Designing a minibinder against a bacterial DUF7793 protein

The target is a bacterial DUF7793 domain-containing protein.

Target sequence: MTIDTSKWTKIGQSSNAEFYELEPHILAVVPFDGAIDDMSTARESVRIQLEHLRKSGRRAGTIVFMDQVLEQASGARSVYRDEPDPAFQVCFALVGGTTFGRAVGSVFIGLHPPRVPTKMFATLEEAVAWIRTKLEA

Starting binder sequence: MTYSELAEEKLERAREVLRQAKEEGRISPEFADFLIEIFRELRDFVRKGEGSEAERRRRMRAVLRNQADFAREDLGIDMSFLLEV

Co-folded model of the target and the binder:
Amino acid sequence: MTIDTSKWTKIGQSSNAEFYELEPHILAVVPFDGAIDDMSTARESVRIQLEHLRKSGRRAGTIVFMDQVLEQASGARSVYRDEPDPAFQVCFALVGGTTFGRAVGSVFIGLHPPRVPTKMFATLEEAVAWIRTKLEA
Amino acid sequence: MTYSELAEEKLERAREVLRQAKEEGRISPEFADFLIEIFRELRDFVRKGEGSEAERRRRMRAVLRNQADFAREDLGIDMSFLLEV
């Protein structure tokens, strides 16, 4: 599935993903097809997001597309559990429209204890709507 | 036993393990039900999935390794039988 990013502002790139701003308070992580997520790439992801948010002084929710992700290797889950900054990262919305994307994303829902709210959605539109409720809280 | 039969058996076993963990209060009912549904979706994919057989099997094995590692590391639940797929 191809994600149309033509209206979004690219804010960075890691070894396994591109990073975008959809609007000032909503970021997106778009993995390359077949991406493997490990401790190193997870740290890159959190760093890229936080560098952008700290520079702008804004809080944001982040959409993470899961259908492109093949595998999560050792250490990635602990990074996403421990290294986000809830002063700037309001929530994570995982978007998985396929069986495998949903399965890969499911382990992030069970992170314990979570630093930021994390929820899974079938569509981008649902994820955006949910992030807006978290921004208003 | 065929690959599909083996995979379906292990996926159904995972659902039963999660039901037991839910009943014993080892994981929250909401999260247990969510994971049980994920394993049902994977089982249905074994039966009805599209794409080449080789790629579907590769994706399944990667996902099941993730699930087994997650269960052990974060839930304290032994699902190492998933690695047999």

Every structure and every effect on binding described here is a computer prediction, plausible perhaps, but never measured.

The first trial, A62G/F70V, is predicted to bind more weakly than the starting design. Both replacements shrink side chains on the binder's third helix. Ala62 rests against the target's Leu70, which glycine only grazes. Phe70 lies against the target's Arg77 and Val107, and valine keeps only Val107. A new contact between binder Val63 and target Ala103 does not compensate. Lost surface and glycine's tendency to loosen helices could both contribute. The starting design remains the current lead.

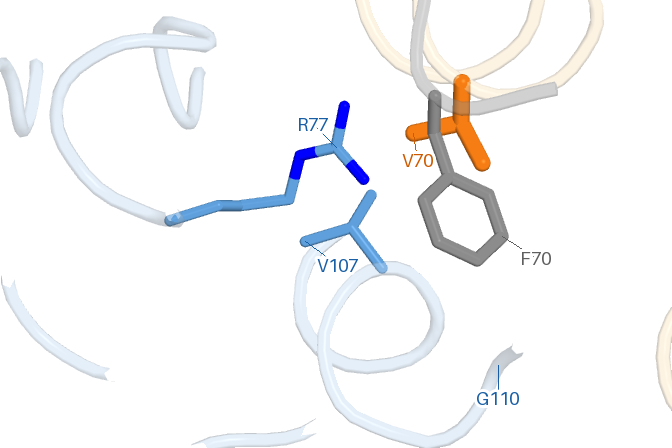
F70V beside target Arg77, Val107 and Gly110, with the old side chain in gray, the new one in orange and target residues in blue. Only one of the repeated predictions is pictured each time, with dashes for its possible hydrogen bonds; the description keeps to bonds found in a majority of the models.

Next comes R59L/V63W, and the predicted effect is strongly negative. In the current lead, both of these third-helix residues touch the target's Phe100, and Arg59 also meets target Leu70 and hydrogen bonds to the backbone of Val69. The variant has no reliable placement on the target. Leucine cannot make that hydrogen bond, and tryptophan may be too bulky, but this trial cannot separate the two.

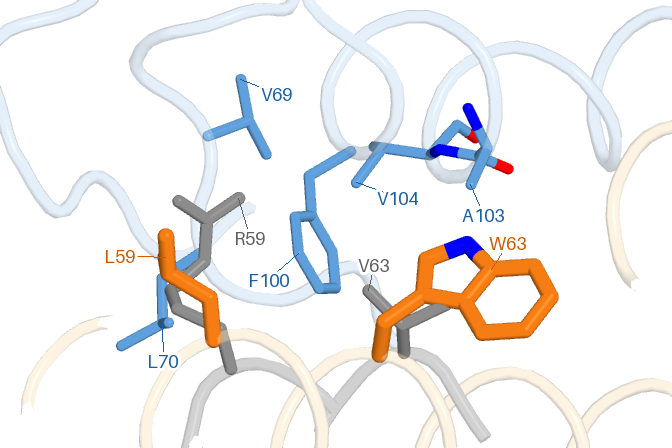
R59L and V63W with target Val69, Leu70, Phe100, Ala103 and Val104.

R59L alone is also predicted to bind far more weakly. Even with Val63 intact, the binder finds no convincing position, so losing Arg59 is enough to do the damage. Arginine offers a long hydrocarbon stem and a charged, hydrogen-bonding tip, and a shorter, purely nonpolar side chain apparently cannot stand in for it.

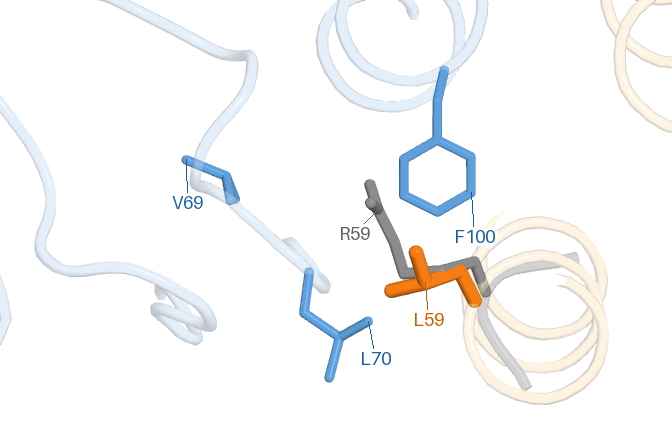
R59L near target Val69, Leu70 and Phe100.

On the second helix, E41V/F45V has a large negative predicted effect. The binder's Glu41 lies along target Arg102 and forms a salt bridge with it, while Phe45 meets target Phe100. The valines remove both the charge and the aromatic ring, and no dependable complex emerges. Either loss could be responsible.

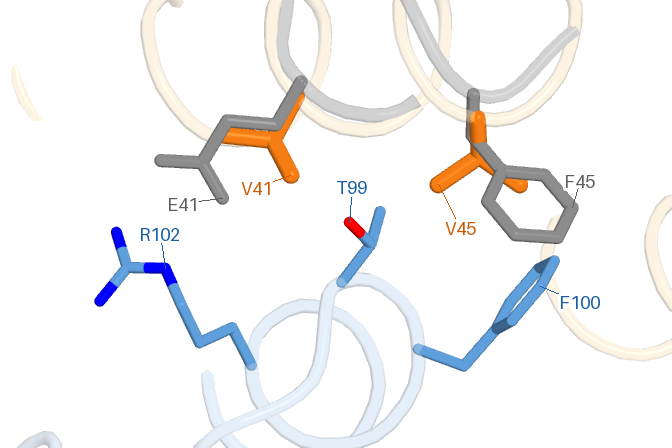
E41V and F45V overlaid on the current lead's pose, with target Thr99, Phe100 and Arg102.

With E41A/E73S, predicted binding is again far weaker. Glu41 pairs with the target's Arg102, and Glu73, on the third helix, pairs with its Arg77. Small neutral side chains cannot form these salt bridges, and the binder's position becomes uncertain. This suggests that the target's arginines need acidic partners, without showing which pairing matters more.

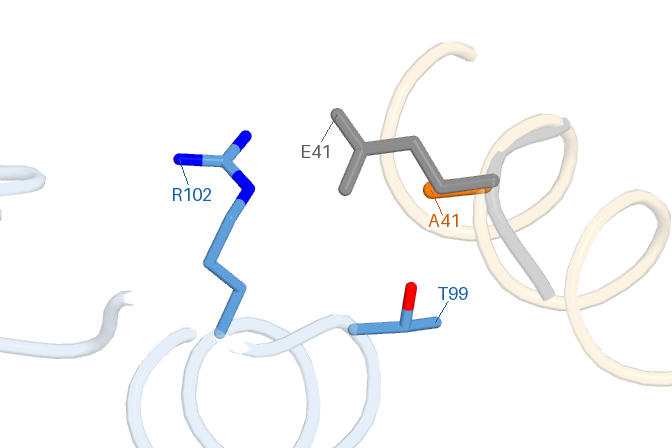
E41A overlaid on the current lead's pose, beside target Thr99 and Arg102.

The E41Y/D74E variant is predicted to bind much more weakly too, and cannot be placed with confidence. Tyrosine removes the negative charge facing target Arg102. Glutamate keeps the charge of Asp74, a third-helix partner of target Arg77, but carries it farther out. Losing the acid at position 41 is a common thread with the previous two trials, though it has always come with another replacement.

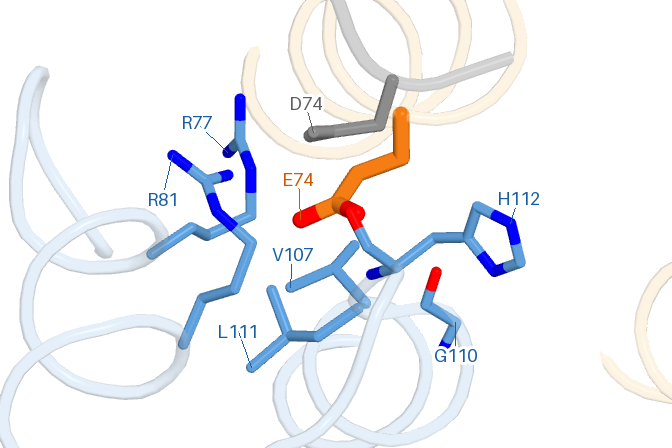
D74E overlaid on the current lead's pose, among target Arg77, Arg81, Val107 and His112.

The single replacement E41D is predicted to bind more tightly. Aspartate gives up glutamate's close packing against target Arg102 but preserves the salt bridge, and the binder's Glu37, a helical turn away, now pairs with that arginine as well. The shorter acid may leave Arg102 better placed to reach its partners. E41D is carried forward in the current lead.

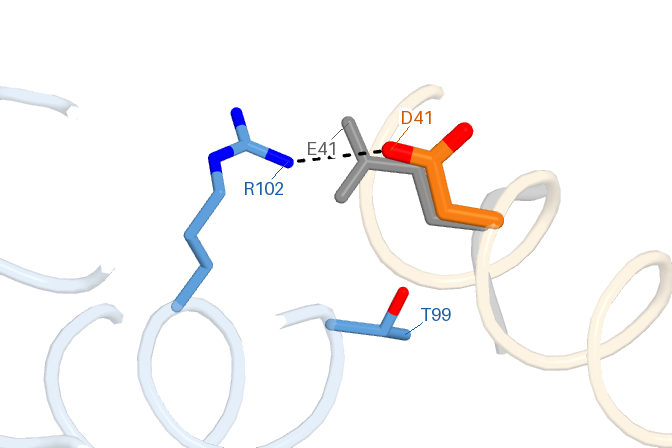
E41D next to target Thr99 and Arg102.

Adding N66K/Q67L has a strongly negative predicted effect. On the third helix, Asn66 touches target Gln72, while Gln67 hydrogen bonds to target Ser106 and the backbone of Ala103. The variant settles into no trustworthy arrangement. Leucine cannot supply those bonds, and lysine brings positive charge toward a site that already carries arginines, so either could be at fault.

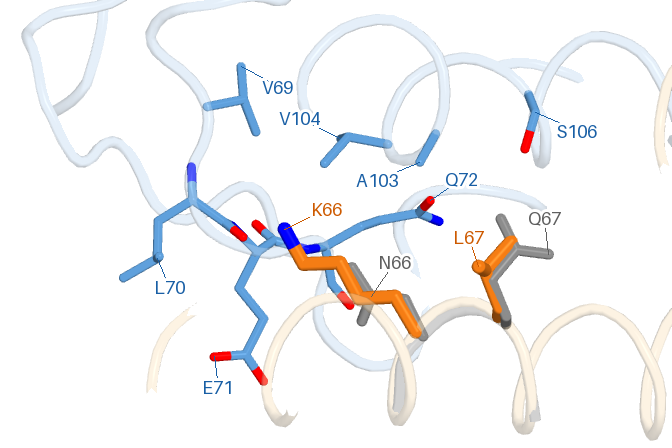
N66K and Q67L overlaid on the current lead's pose, with target residues including Glu71, Gln72, Ala103 and Ser106.

F34M leaves predicted binding about the same. From the second helix, Phe34 touches the target's Ser106, Ile109 and Met120, and methionine keeps all but Met120. Elsewhere, binder Asp41 gains contact with target Thr99, while binder Leu42 loses target Ala103. A flexible nonpolar chain seems to serve about as well as the ring, and the current lead retains Phe34.

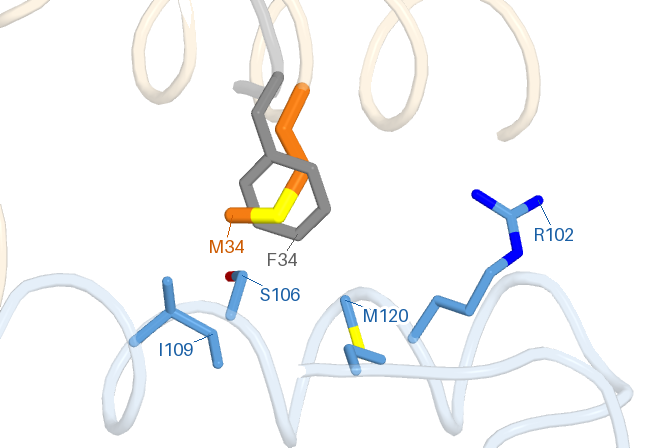
F34M among target Arg102, Ser106, Ile109 and Met120.

For R61Q, the predicted effect is essentially neutral. Neither arginine nor glutamine makes a lasting contact with the target from this third-helix position, which probably explains the tolerance. The binder's Arg59 loses its contact with target Leu70 at no evident cost. The replacement is not kept.

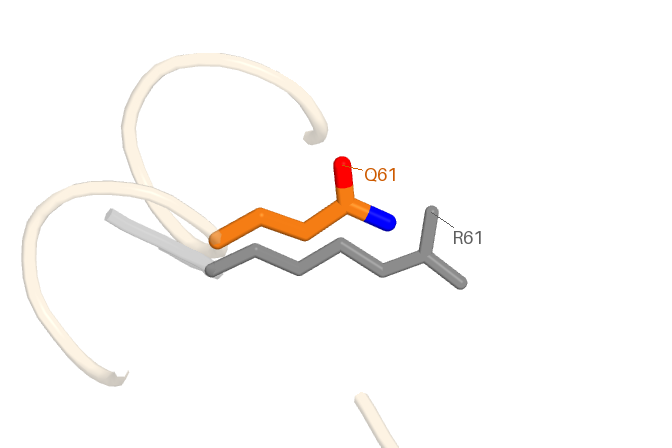
R61Q on the binder, with no target residue close enough to draw.

V63I also makes little difference to predicted binding. Valine touches target Phe100, and the larger isoleucine reaches Ala103 and Val104 too. The binder's Asn66 gains hydrogen bonds to target Gln72 and Arg77, but its Glu37 loses the salt bridge to Arg102. The gains and the loss may cancel, a reminder that extra contacts need not improve a design. Val63 stays.

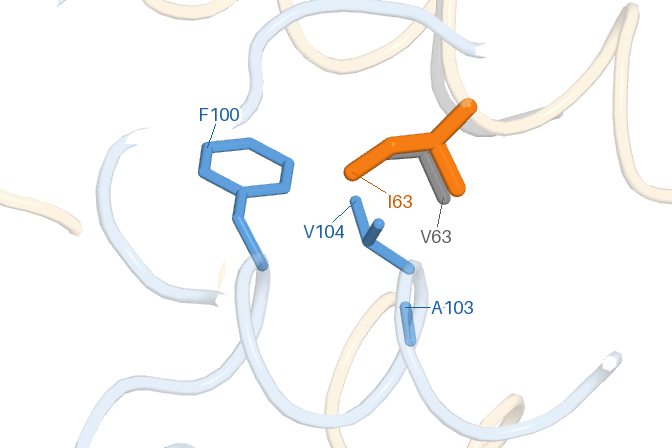
V63I facing target Phe100, Ala103 and Val104.

With I38R, the binder is predicted to bind far more weakly. Ile38, on the second helix, sits against the target's Arg102 and Ala103, and the arginine variant has no well-defined binding position. A likely reason is that a compact nonpolar side chain gives way to a long, positive one right beside the target's own positive charge.

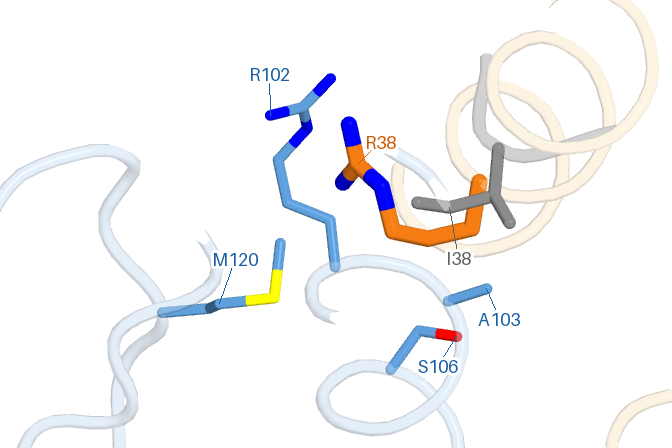
I38R with target Arg102, Ala103, Ser106 and Met120.

The next trial combines F31Y/N66I, and the predicted effect is positive. On the second helix, Tyr31 preserves phenylalanine's contacts with target Ile109 and Gly110 and adds a hydrogen bond to the backbone of Ser106. On the third, Ile66 still touches target Gln72, as asparagine does, and extends to Glu71, Val104 and Val107. Binder Val63 also picks up target Ala103, while binder Arg59 loses contact with target Leu70 and binder Asp74 loses a salt bridge to target Arg81.

The added hydroxyl and the fuller nonpolar cover over the target's valines are both plausible gains, but neither is tested alone. Both replacements join E41D in the current lead.

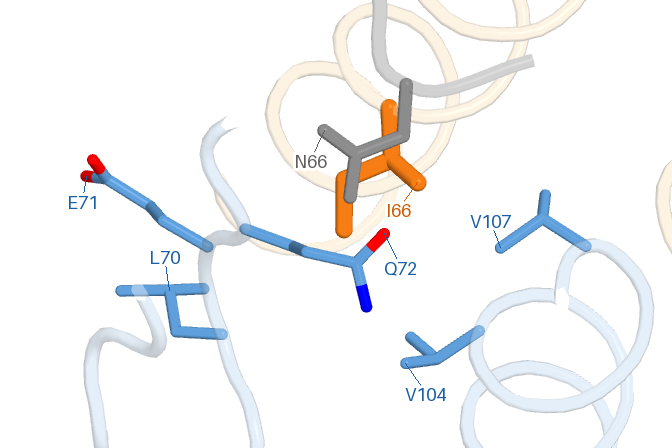
N66I among target Leu70, Glu71, Gln72, Val104 and Val107.

Predicted binding is practically unchanged by R26K. This swaps one positive side chain for another in a binder loop, where neither stays in touch with the target, so there is little for the interface to respond to. The current lead keeps Arg26.

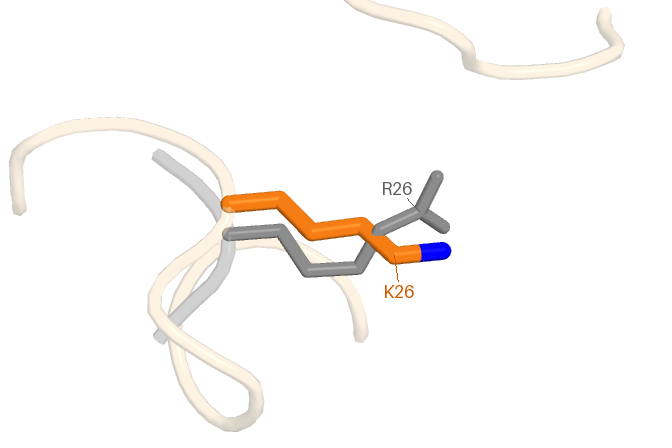
R26K on the binder, with no target residue near enough to show.

R59L returns, now on the current lead, and its predicted effect is strongly negative. Here Arg59's only steady contact is with target Phe100, which leucine might seem suited to, yet the variant cannot be reliably positioned. That contact alone does not explain the sensitivity, although arginine's reach or charge may matter.

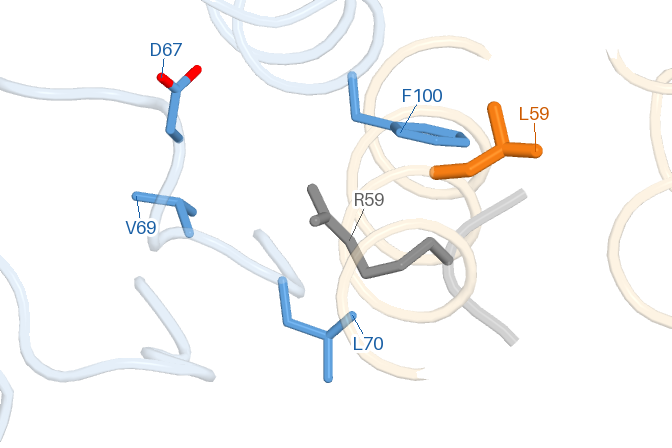
R59L overlaid on the current lead's pose, near target Asp67, Val69, Leu70 and Phe100.

I27K is predicted to bind much more weakly. Ile27 lies in a binder loop and has no persistent target contact, so the interface contacts do not explain why the lysine variant lacks a credible bound structure. One possibility is that isoleucine helps hold the binder's own fold together, a job poorly suited to a charged residue.

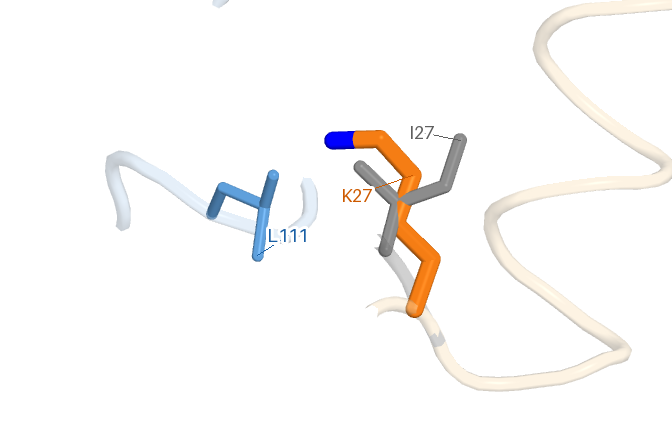
I27K overlaid on the current lead's pose, with target Leu111.

For Y31T/L42I, the prediction is far weaker binding. Thr31 has no steady hold on the target, giving up tyrosine's hydrogen bond to Ser106 and its contacts with Ile109 and Gly110. Leu42 spans target Thr99, Phe100 and Ala103, whereas isoleucine reaches only Thr99. Binder Arg58 also loses target Leu70. The second helix appears to lose its grip at both positions, and the cost cannot be assigned to just one.

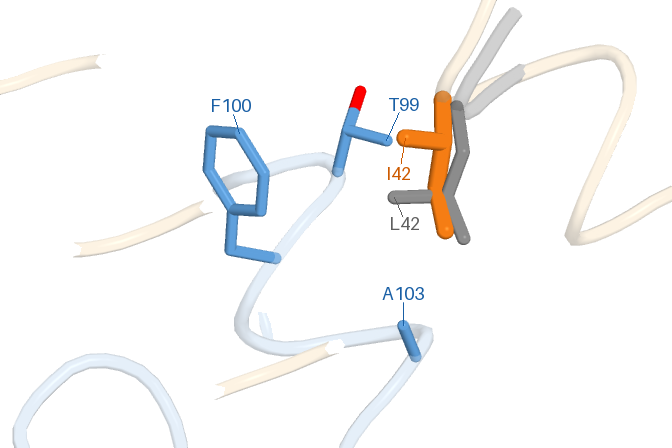
L42I beside target Thr99, Phe100 and Ala103.

R59Y has a large negative predicted effect. An aromatic ring could in principle take over Arg59's contact with target Phe100, but the binder's placement becomes unreliable. Tyrosine and leucine both lack arginine's positive charge and long, flexible chain, which suggests that position 59 supplies more than nonpolar surface. Arg59 stays.

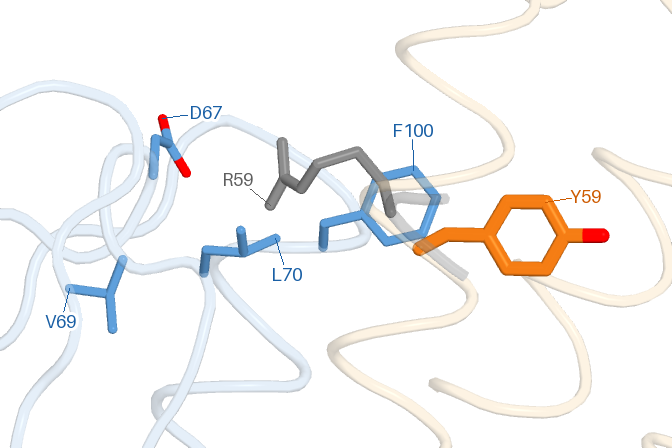
R59Y overlaid on the current lead's pose, with target Asp67, Val69, Leu70 and Phe100.

The best design overall is F31Y/E41D/N66I. It is predicted to bind far more tightly than the starting design, with a confidently modelled interface.

Final binder sequence: MTYSELAEEKLERAREVLRQAKEEGRISPEYADFLIEIFRDLRDFVRKGEGSEAERRRRMRAVLRIQADFAREDLGIDMSFLLEV

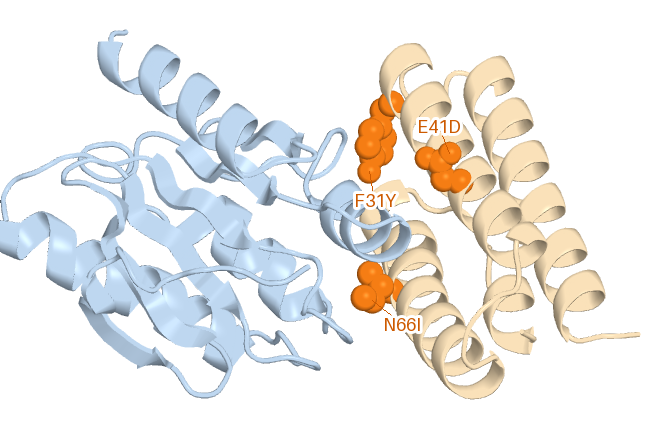
The whole final complex, with the target in pale blue, the binder in pale orange and the side chains of F31Y, E41D and N66I as orange spheres.

The predictions favor a binder that lays two helices across the target with a largely nonpolar center. Binder Leu42, Phe45, Met60 and Val63 gather around target Phe100, along with Arg59, where neither leucine nor tyrosine is an adequate substitute. Binder Ile38 covers target Ala103, Ile66 reaches target Val104 and Val107, and Phe70 also meets Val107. There is some latitude, since methionine at 34 and isoleucine at 63 are each tolerated.

Around that center, the favored polar groups have specific partners. Binder Asp41 pairs with target Arg102, where the shorter acid is preferred, and binder Glu73 and Asp74 pair with target Arg77. Binder Arg65 complements target Glu71. Gln67 hydrogen bonds to the target's Ala103 backbone and Ser106, while Tyr31 combines a ring against target Ile109 and Gly110 with a bond to the Ser106 backbone.

The clearest things to avoid, according to the predictions, are replacing Arg59 with leucine or tyrosine and putting a positive charge in place of Ile38 or Ile27. The paired replacements add more tentative warnings against removing the acid at 41, giving up the hydrogen bonds of Gln67, or shrinking the aromatic side chains at binder positions 31, 45 and 70.